# Shaping a nanobody against ribosomal protein uL23

The target is bacterial uL23, a protein of the large ribosomal subunit.

Target sequence: MDPYTIVKYPLITEKSTLLGADNQYVFEVDTKANKVEIAKAVSTIFKVDVDKVRTLNVKPEQRPFGSRARKRKARKKAIVTLKAGHKIDLAI

Starting nanobody: QVQLQESGGGLVQPGGSLRLSCAASGTSSGFFLMGWYRQAPGKERELVASIWLSGYTKYAESVEGRFTISRDNVKNTLYLQMNSLKPEDTAMYYCRDNIPKSWGQGTQVTVSS

Structure prediction before any mutation:
């Protein structure tokens, strides 16, 4: 997979800011990407060594029968832990 | 190697508008994360706005609602539309490719009566 299509954008919250102090970064990623592909993508894009990746599948909101709308598609988040001494500049 | 060329700076009155452009060429990075920075005399260079290849954007509080960052991925060109300009927006504006870290030479924006 193309690394630049796997990593979409950072998820920036008060909690994610605290994780950055612990070398952990949260990204929205392609739903088809696995942990190995995400680790390689982050390493390639940001020129850092990745220690581990955790993924979370975010289910789309669904309505009961008769609903004309589905709120959003499934999404995937990745919590990426870098090896000691590595940092990512997210330009935020 | 990435080459970045800014244009569109100049002298403008308060309340006026300018559109900055940054032509990007070179490297195979795909210009994944780009941004506009500015540096006023005697101050540190600061982030104005950034944009990811996905279209995700972030703005400094001081410019939010007045400035708009955008990109044309076909032309590899980064833009900054600056509206409602104020004297405190006076600075040298730099285009940056964040990965690999590369800077343009800058374009001067001066907001004065």
């Amino acid at each position: 997979m193309d690394p630049y299509t796997i990593v979409k954008y950072p998820l920036i919250t008060e909690k994610s800011t605290l994780l950055g102090a612990d070398n952990q970064y949260v990204f929205e990623v392609d739903t088809k990407a696995n942990k190995v592909e995400i680790a390689k993508a982050v390493s390639t894009i940001f020129k850092v060594d990745v220690d581990k990746v955790r993924t979370l599948n975010v289910k789309p909101e669904q309505r009961p029968f008769g609903s004309r709308a589905r709120k959003r598609k499934a999404r995937k988040k990745a919590i990426v832990t870098l090896k000691a001494g590595h940092k990512i500049d997210l330009a935020i | 190697q990435v080459q970045l060329q800014e244009s569109g700076g100049g002298l403008v009155q308060p309340g006026g508008s300018l559109r900055l452009s940054c032509a990007a060429s070179g490297t195979s990075s795909g210009f994944f994360l780009m941004g506009w920075y500015r540096q006023a005399p005697g101050k540190e260079r600061e982030l104005v706005a950034s944009i990811w290849l996905s279209g995700y954007t972030k703005y400094a509080e001081s410019v939010e609602g007045r400035f708009t960052i955008s990109r044309d991925n076909v032309k590899n060109t980064l833009y900054l539309q600056m509206n409602s300009l104020k004297p405190e927006d006076t600075a040298m504006y730099y285009c940056r490719d964040n990965i690999p870290k590369s800077w343009g030479q800058g374009t001067q924006v001066t907001v004065s009566s």

The site combines helix residues Tyr4, Ile45 and Phe46 with strand residues Lys8, Tyr9, Pro10 and Phe27. Loops contribute Val7, Ile12, Lys47 and the tail from Asp89 to Ile92. Numbering is sequential along each chain and follows no antibody scheme.

Every structure and outcome here comes from computation rather than measurement. Each round tests one swap in the binder against the baseline, the best design so far.

## Round 1: W52F

Trp52, in the binder's CDR2 loop, rests against target Tyr9, Pro10, Phe27, Phe46 and Leu90. With phenylalanine, predicted affinity is far lower. No reliable binding arrangement emerges, perhaps because a single ring cannot span this broad hydrophobic patch.

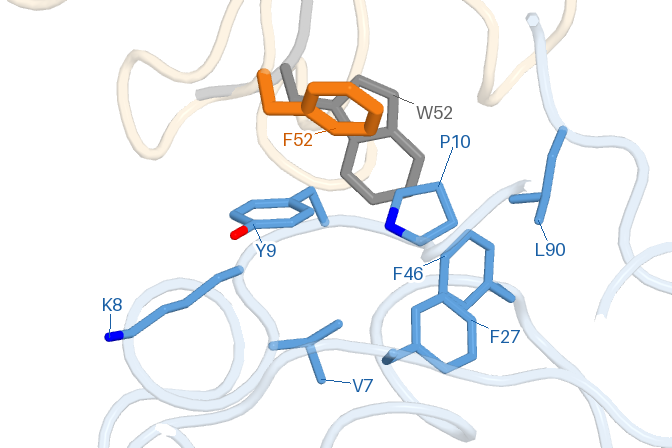
W52F near target Tyr9, Pro10, Phe27, Phe46 and Leu90, with the old side chain gray, the new one orange and target residues blue. These views use one predicted model apiece and draw its polar contacts as dashes; the text follows the consensus of the predictions, so the two can differ.

## Round 2: N98F

Asn98 in CDR3 hydrogen-bonds to the backbone of target Asp89. Phenylalanine is expected to reduce affinity. The ring meets target Ala91 but cannot make that bond, while binder Leu33 loses target Leu90 and binder Trp52 loses target Phe27. The new packing apparently fails to repay these losses.

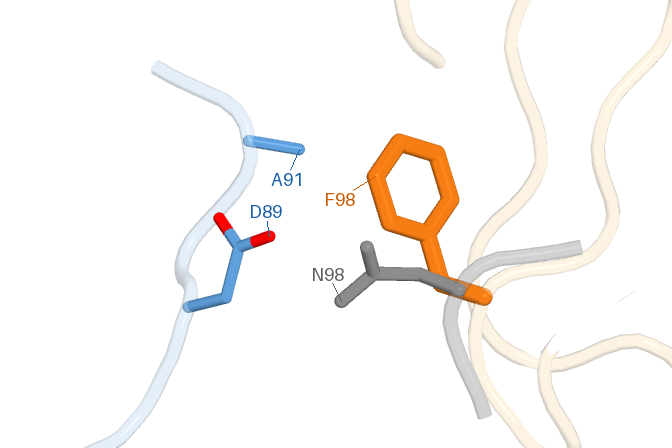
N98F with target Asp89 and Ala91.

## Round 3: L53G

Leu53 in CDR2 only grazes target Tyr4. The glycine variant comes out far behind in the prediction, with no dependable placement on the target. So faint a contact does not explain this; glycine may loosen the loop carrying Trp52.

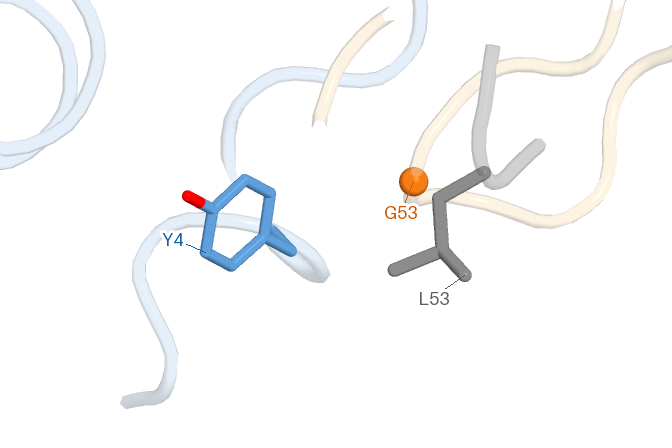
L53G beside target Tyr4.

## Round 4: G30K

Gly30 in CDR1 makes no consistent contact with the target. Lysine is predicted to boost binding, and G30K joins the baseline. The new side chain lies against target Tyr4, plausibly using its long hydrocarbon stem to cover part of the ring.

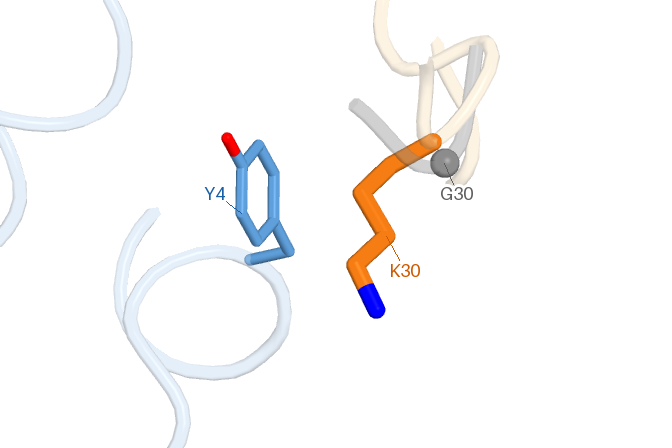
G30K beside target Tyr4.

## Round 5: S28I

Ser28, also in CDR1, has no lasting partner on the target. Isoleucine leaves predicted affinity essentially unchanged and is not kept. It finds no partner either, so its hydrophobic surface probably goes unused.

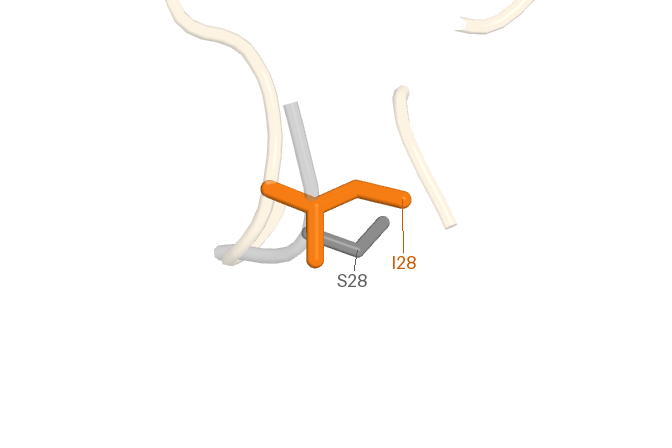
S28I, with no target residue close enough to draw.

## Round 6: F32M

In this baseline, Phe32 of CDR1 nestles among target Tyr4, Val7 and Ile45. Predicted affinity is lower with methionine. It reaches the same residues, although binder Lys58 loses target Ile92. A flexible chain may fill this space less well than a flat, rigid ring.

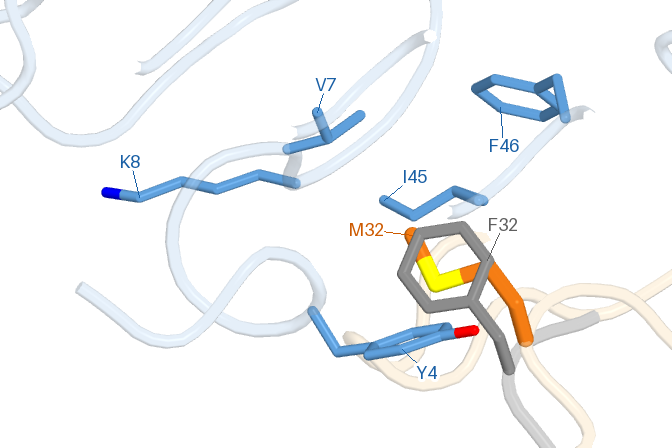
F32M among target Tyr4, Val7, Ile45 and Phe46.

## Round 7: F32I

Isoleucine now replaces the binder's Phe32 ring against target Tyr4, Val7 and Ile45. The swap is predicted to diminish binding sharply, and the complex becomes uncertain. This shorter, branched side chain probably has an unsuitable shape despite being hydrophobic.

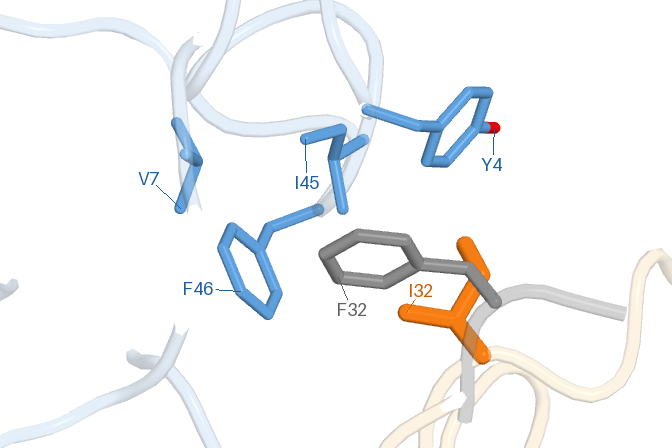
F32I with target Tyr4, Val7, Ile45 and Phe46.

## Round 8: S50T

Ser50 in CDR2 hydrogen-bonds to the backbone of target Ala91. Threonine comes out about level in the prediction, so serine stays. Packing against Ala91 replaces the bond, and binder Lys101 gains a salt bridge to target Asp89. Meanwhile, binder Leu47 and Lys58 lose target Ala91 and Ile92, respectively. The gains and losses may cancel.

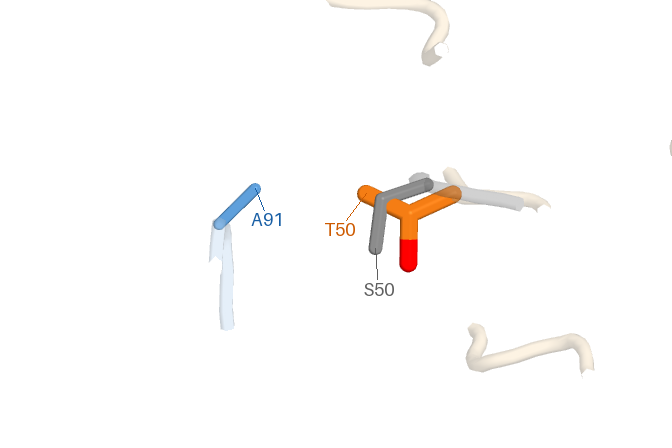
S50T beside target Ala91.

## Round 9: F32L

Binder Phe32, touching target Tyr4, Val7 and Ile45, becomes leucine. Predicted affinity is much lower, and no convincing docking is found. Together with methionine and isoleucine, this suggests that the ring's size and flatness matter.

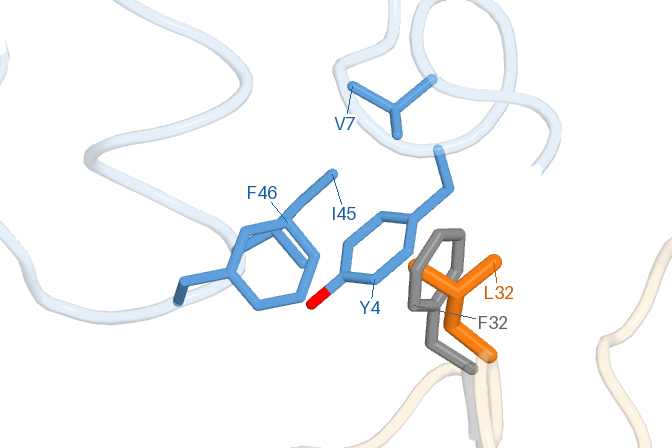
F32L with target Tyr4, Val7, Ile45 and Phe46.

## Round 10: N98S

Serine replaces binder Asn98, which bonds to the backbone of target Asp89. The variant comes out behind in the prediction. Ser98 holds no steady contact, binder Leu47 and Ser50 lose their links to target Ala91, and binder Tyr56 loses target Pro10. Binder Lys101 does gain a salt bridge with Asp89. Serine may be too short to substitute for the amide.

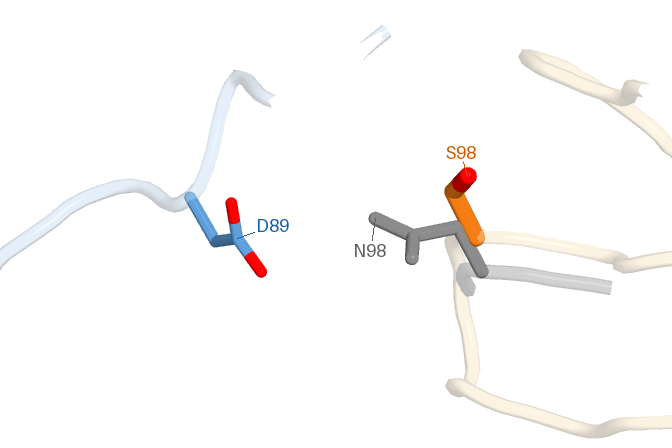
N98S near target Asp89.

## Round 11: S50P

Binder Ser50, with its hydrogen bond to the backbone of target Ala91, becomes proline. This is expected to reduce affinity greatly. Pro50 touches target Ile92 and binder Lys101 pairs with target Asp89, but binder Leu33 and Leu47 lose Ala91, and binder Tyr56 loses target Pro10. Proline lacks a hydroxyl and may also distort the binder's backbone.

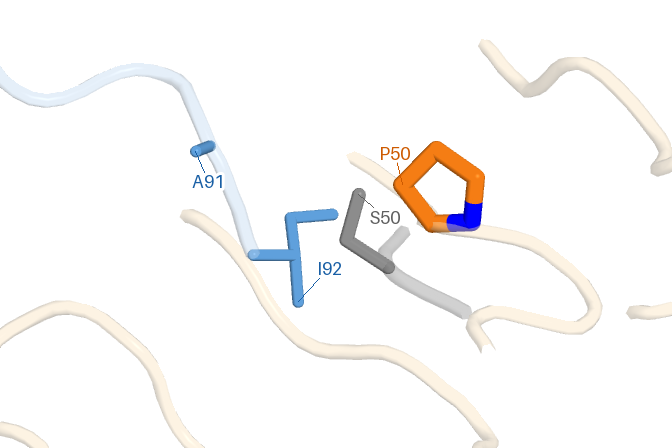
S50P with target Ala91 and Ile92.

## Round 12: S50K

Lysine is tried in place of binder Ser50, the hydrogen-bond partner of target Ala91. Predicted affinity is far lower. Lys50 merely brushes target Leu90 and Ile92, binder Leu33 and Leu47 lose Ala91, and binder Trp52 loses target Phe46. Since threonine is tolerated, the position seems to suit a small, hydroxyl-bearing residue.

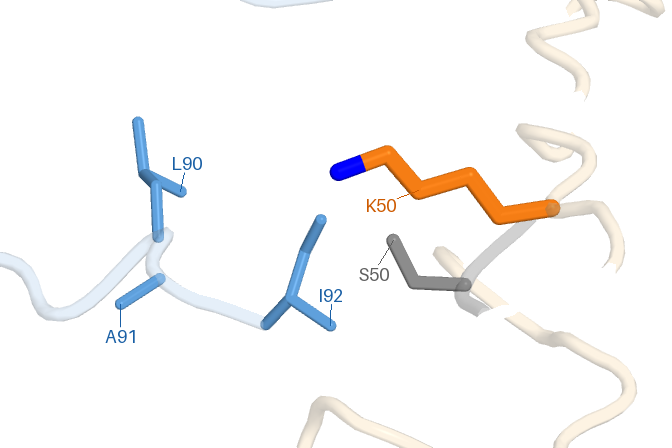
S50K with target Leu90, Ala91 and Ile92.

## Round 13: S54I

Ser54 in CDR2 sits against target Lys8 and hydrogen-bonds to its backbone. Isoleucine is predicted to diminish binding severely, leaving the binder's position unresolved. Its side chain cannot form that bond, and its bulk may crowd the target strand.

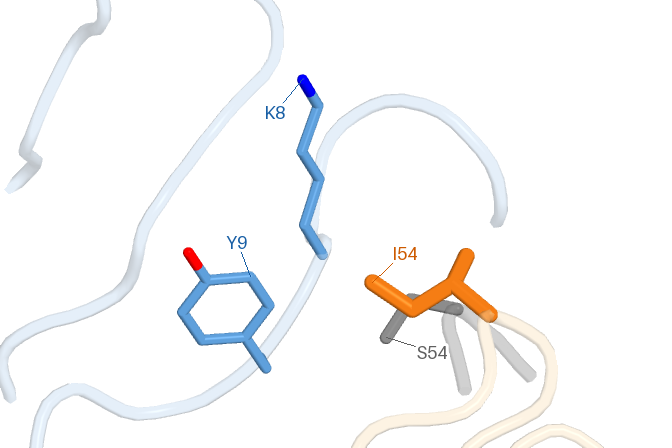
S54I laid onto the earlier design's pose, near target Lys8 and Tyr9.

## Round 14: K58R

Lys58 in CDR2 leans on target Ile92. Arginine is expected to enhance affinity, so K58R enters the baseline alongside G30K. Arg58 keeps Ile92 and also reaches target Ile12. Both side chains are positive, so the gain likely reflects arginine's longer reach and broad, flat tip.

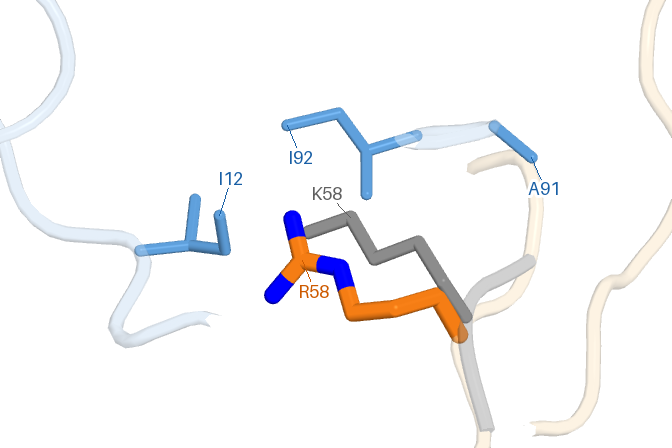
K58R with target Ile12, Ala91 and Ile92.

## Round 15: F32L

In the updated baseline, binder Phe32 touches target Phe46 as well as Tyr4, Val7 and Ile45. Leucine again comes out far behind in the prediction, without a trustworthy complex. Arg58 apparently cannot make up for the missing ring.

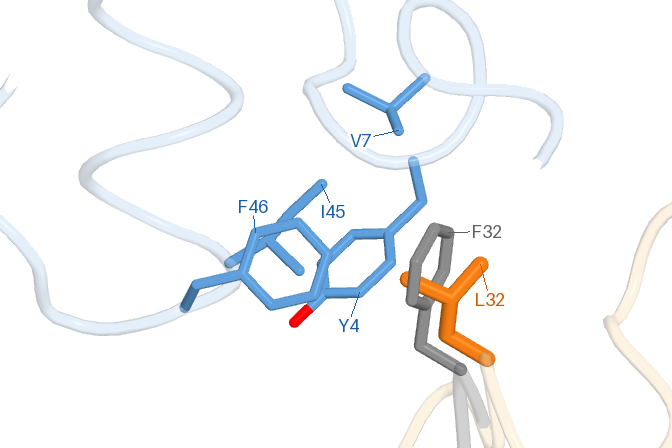
F32L amid target Tyr4, Val7, Ile45 and Phe46.

## Round 16: P100E

Pro100 in CDR3 has no persistent contact with the target. Predicted affinity is higher with glutamate, and the swap is kept. Glu100 forms a salt bridge with target Lys47, and this pairing of opposite charges is the likely source of the gain.

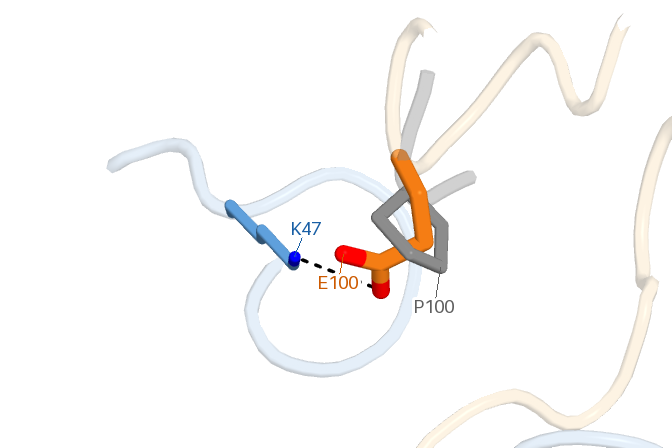
P100E beside target Lys47.

## The resulting design: G30K, K58R and P100E

The best design carries these three swaps. It comes out far ahead of the starting nanobody in the prediction, with a confidently modelled interface.

Final sequence: QVQLQESGGGLVQPGGSLRLSCAASGTSSKFFLMGWYRQAPGKERELVASIWLSGYTRYAESVEGRFTISRDNVKNTLYLQMNSLKPEDTAMYYCRDNIEKSWGQGTQVTVSS

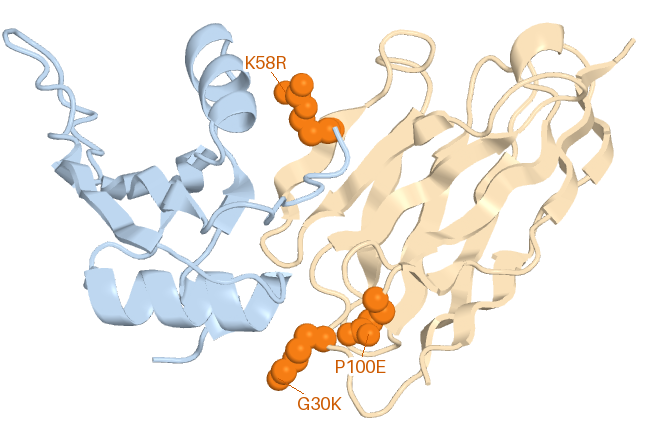
The final complex, with the target pale blue, the binder pale orange and side chains that differ from the start as orange spheres.

## What this target wants from a binder

The predictions favor an aromatic core on the binder. Phe32 covers target Tyr4, Val7, Ile45 and Phe46, while Trp52 spans target Tyr9, Pro10, Phe27, Phe46 and Leu90. Nearby, the binder's small Ser50 and Ser54 hydrogen-bond to the target backbone at Ala91 and Lys8. Binder Leu53 and Asn98 are also preferred to the replacements tried, although neither is a steady contact in the final model.

Binder Leu33, Leu47, Tyr56 and Ile99 supply further packing, and Arg96 pairs with target Asp89, but these positions remain untested.

Around that core, the predictions reward charged side chains that add a contact: binder Lys30 against target Tyr4, Arg58 against target Ile12 and Ile92, and Glu100 opposite target Lys47. They disfavor a nonaromatic residue at binder position 32, a smaller ring at 52, glycine at 53, proline or lysine at 50, isoleucine at 54, and phenylalanine or serine at 98.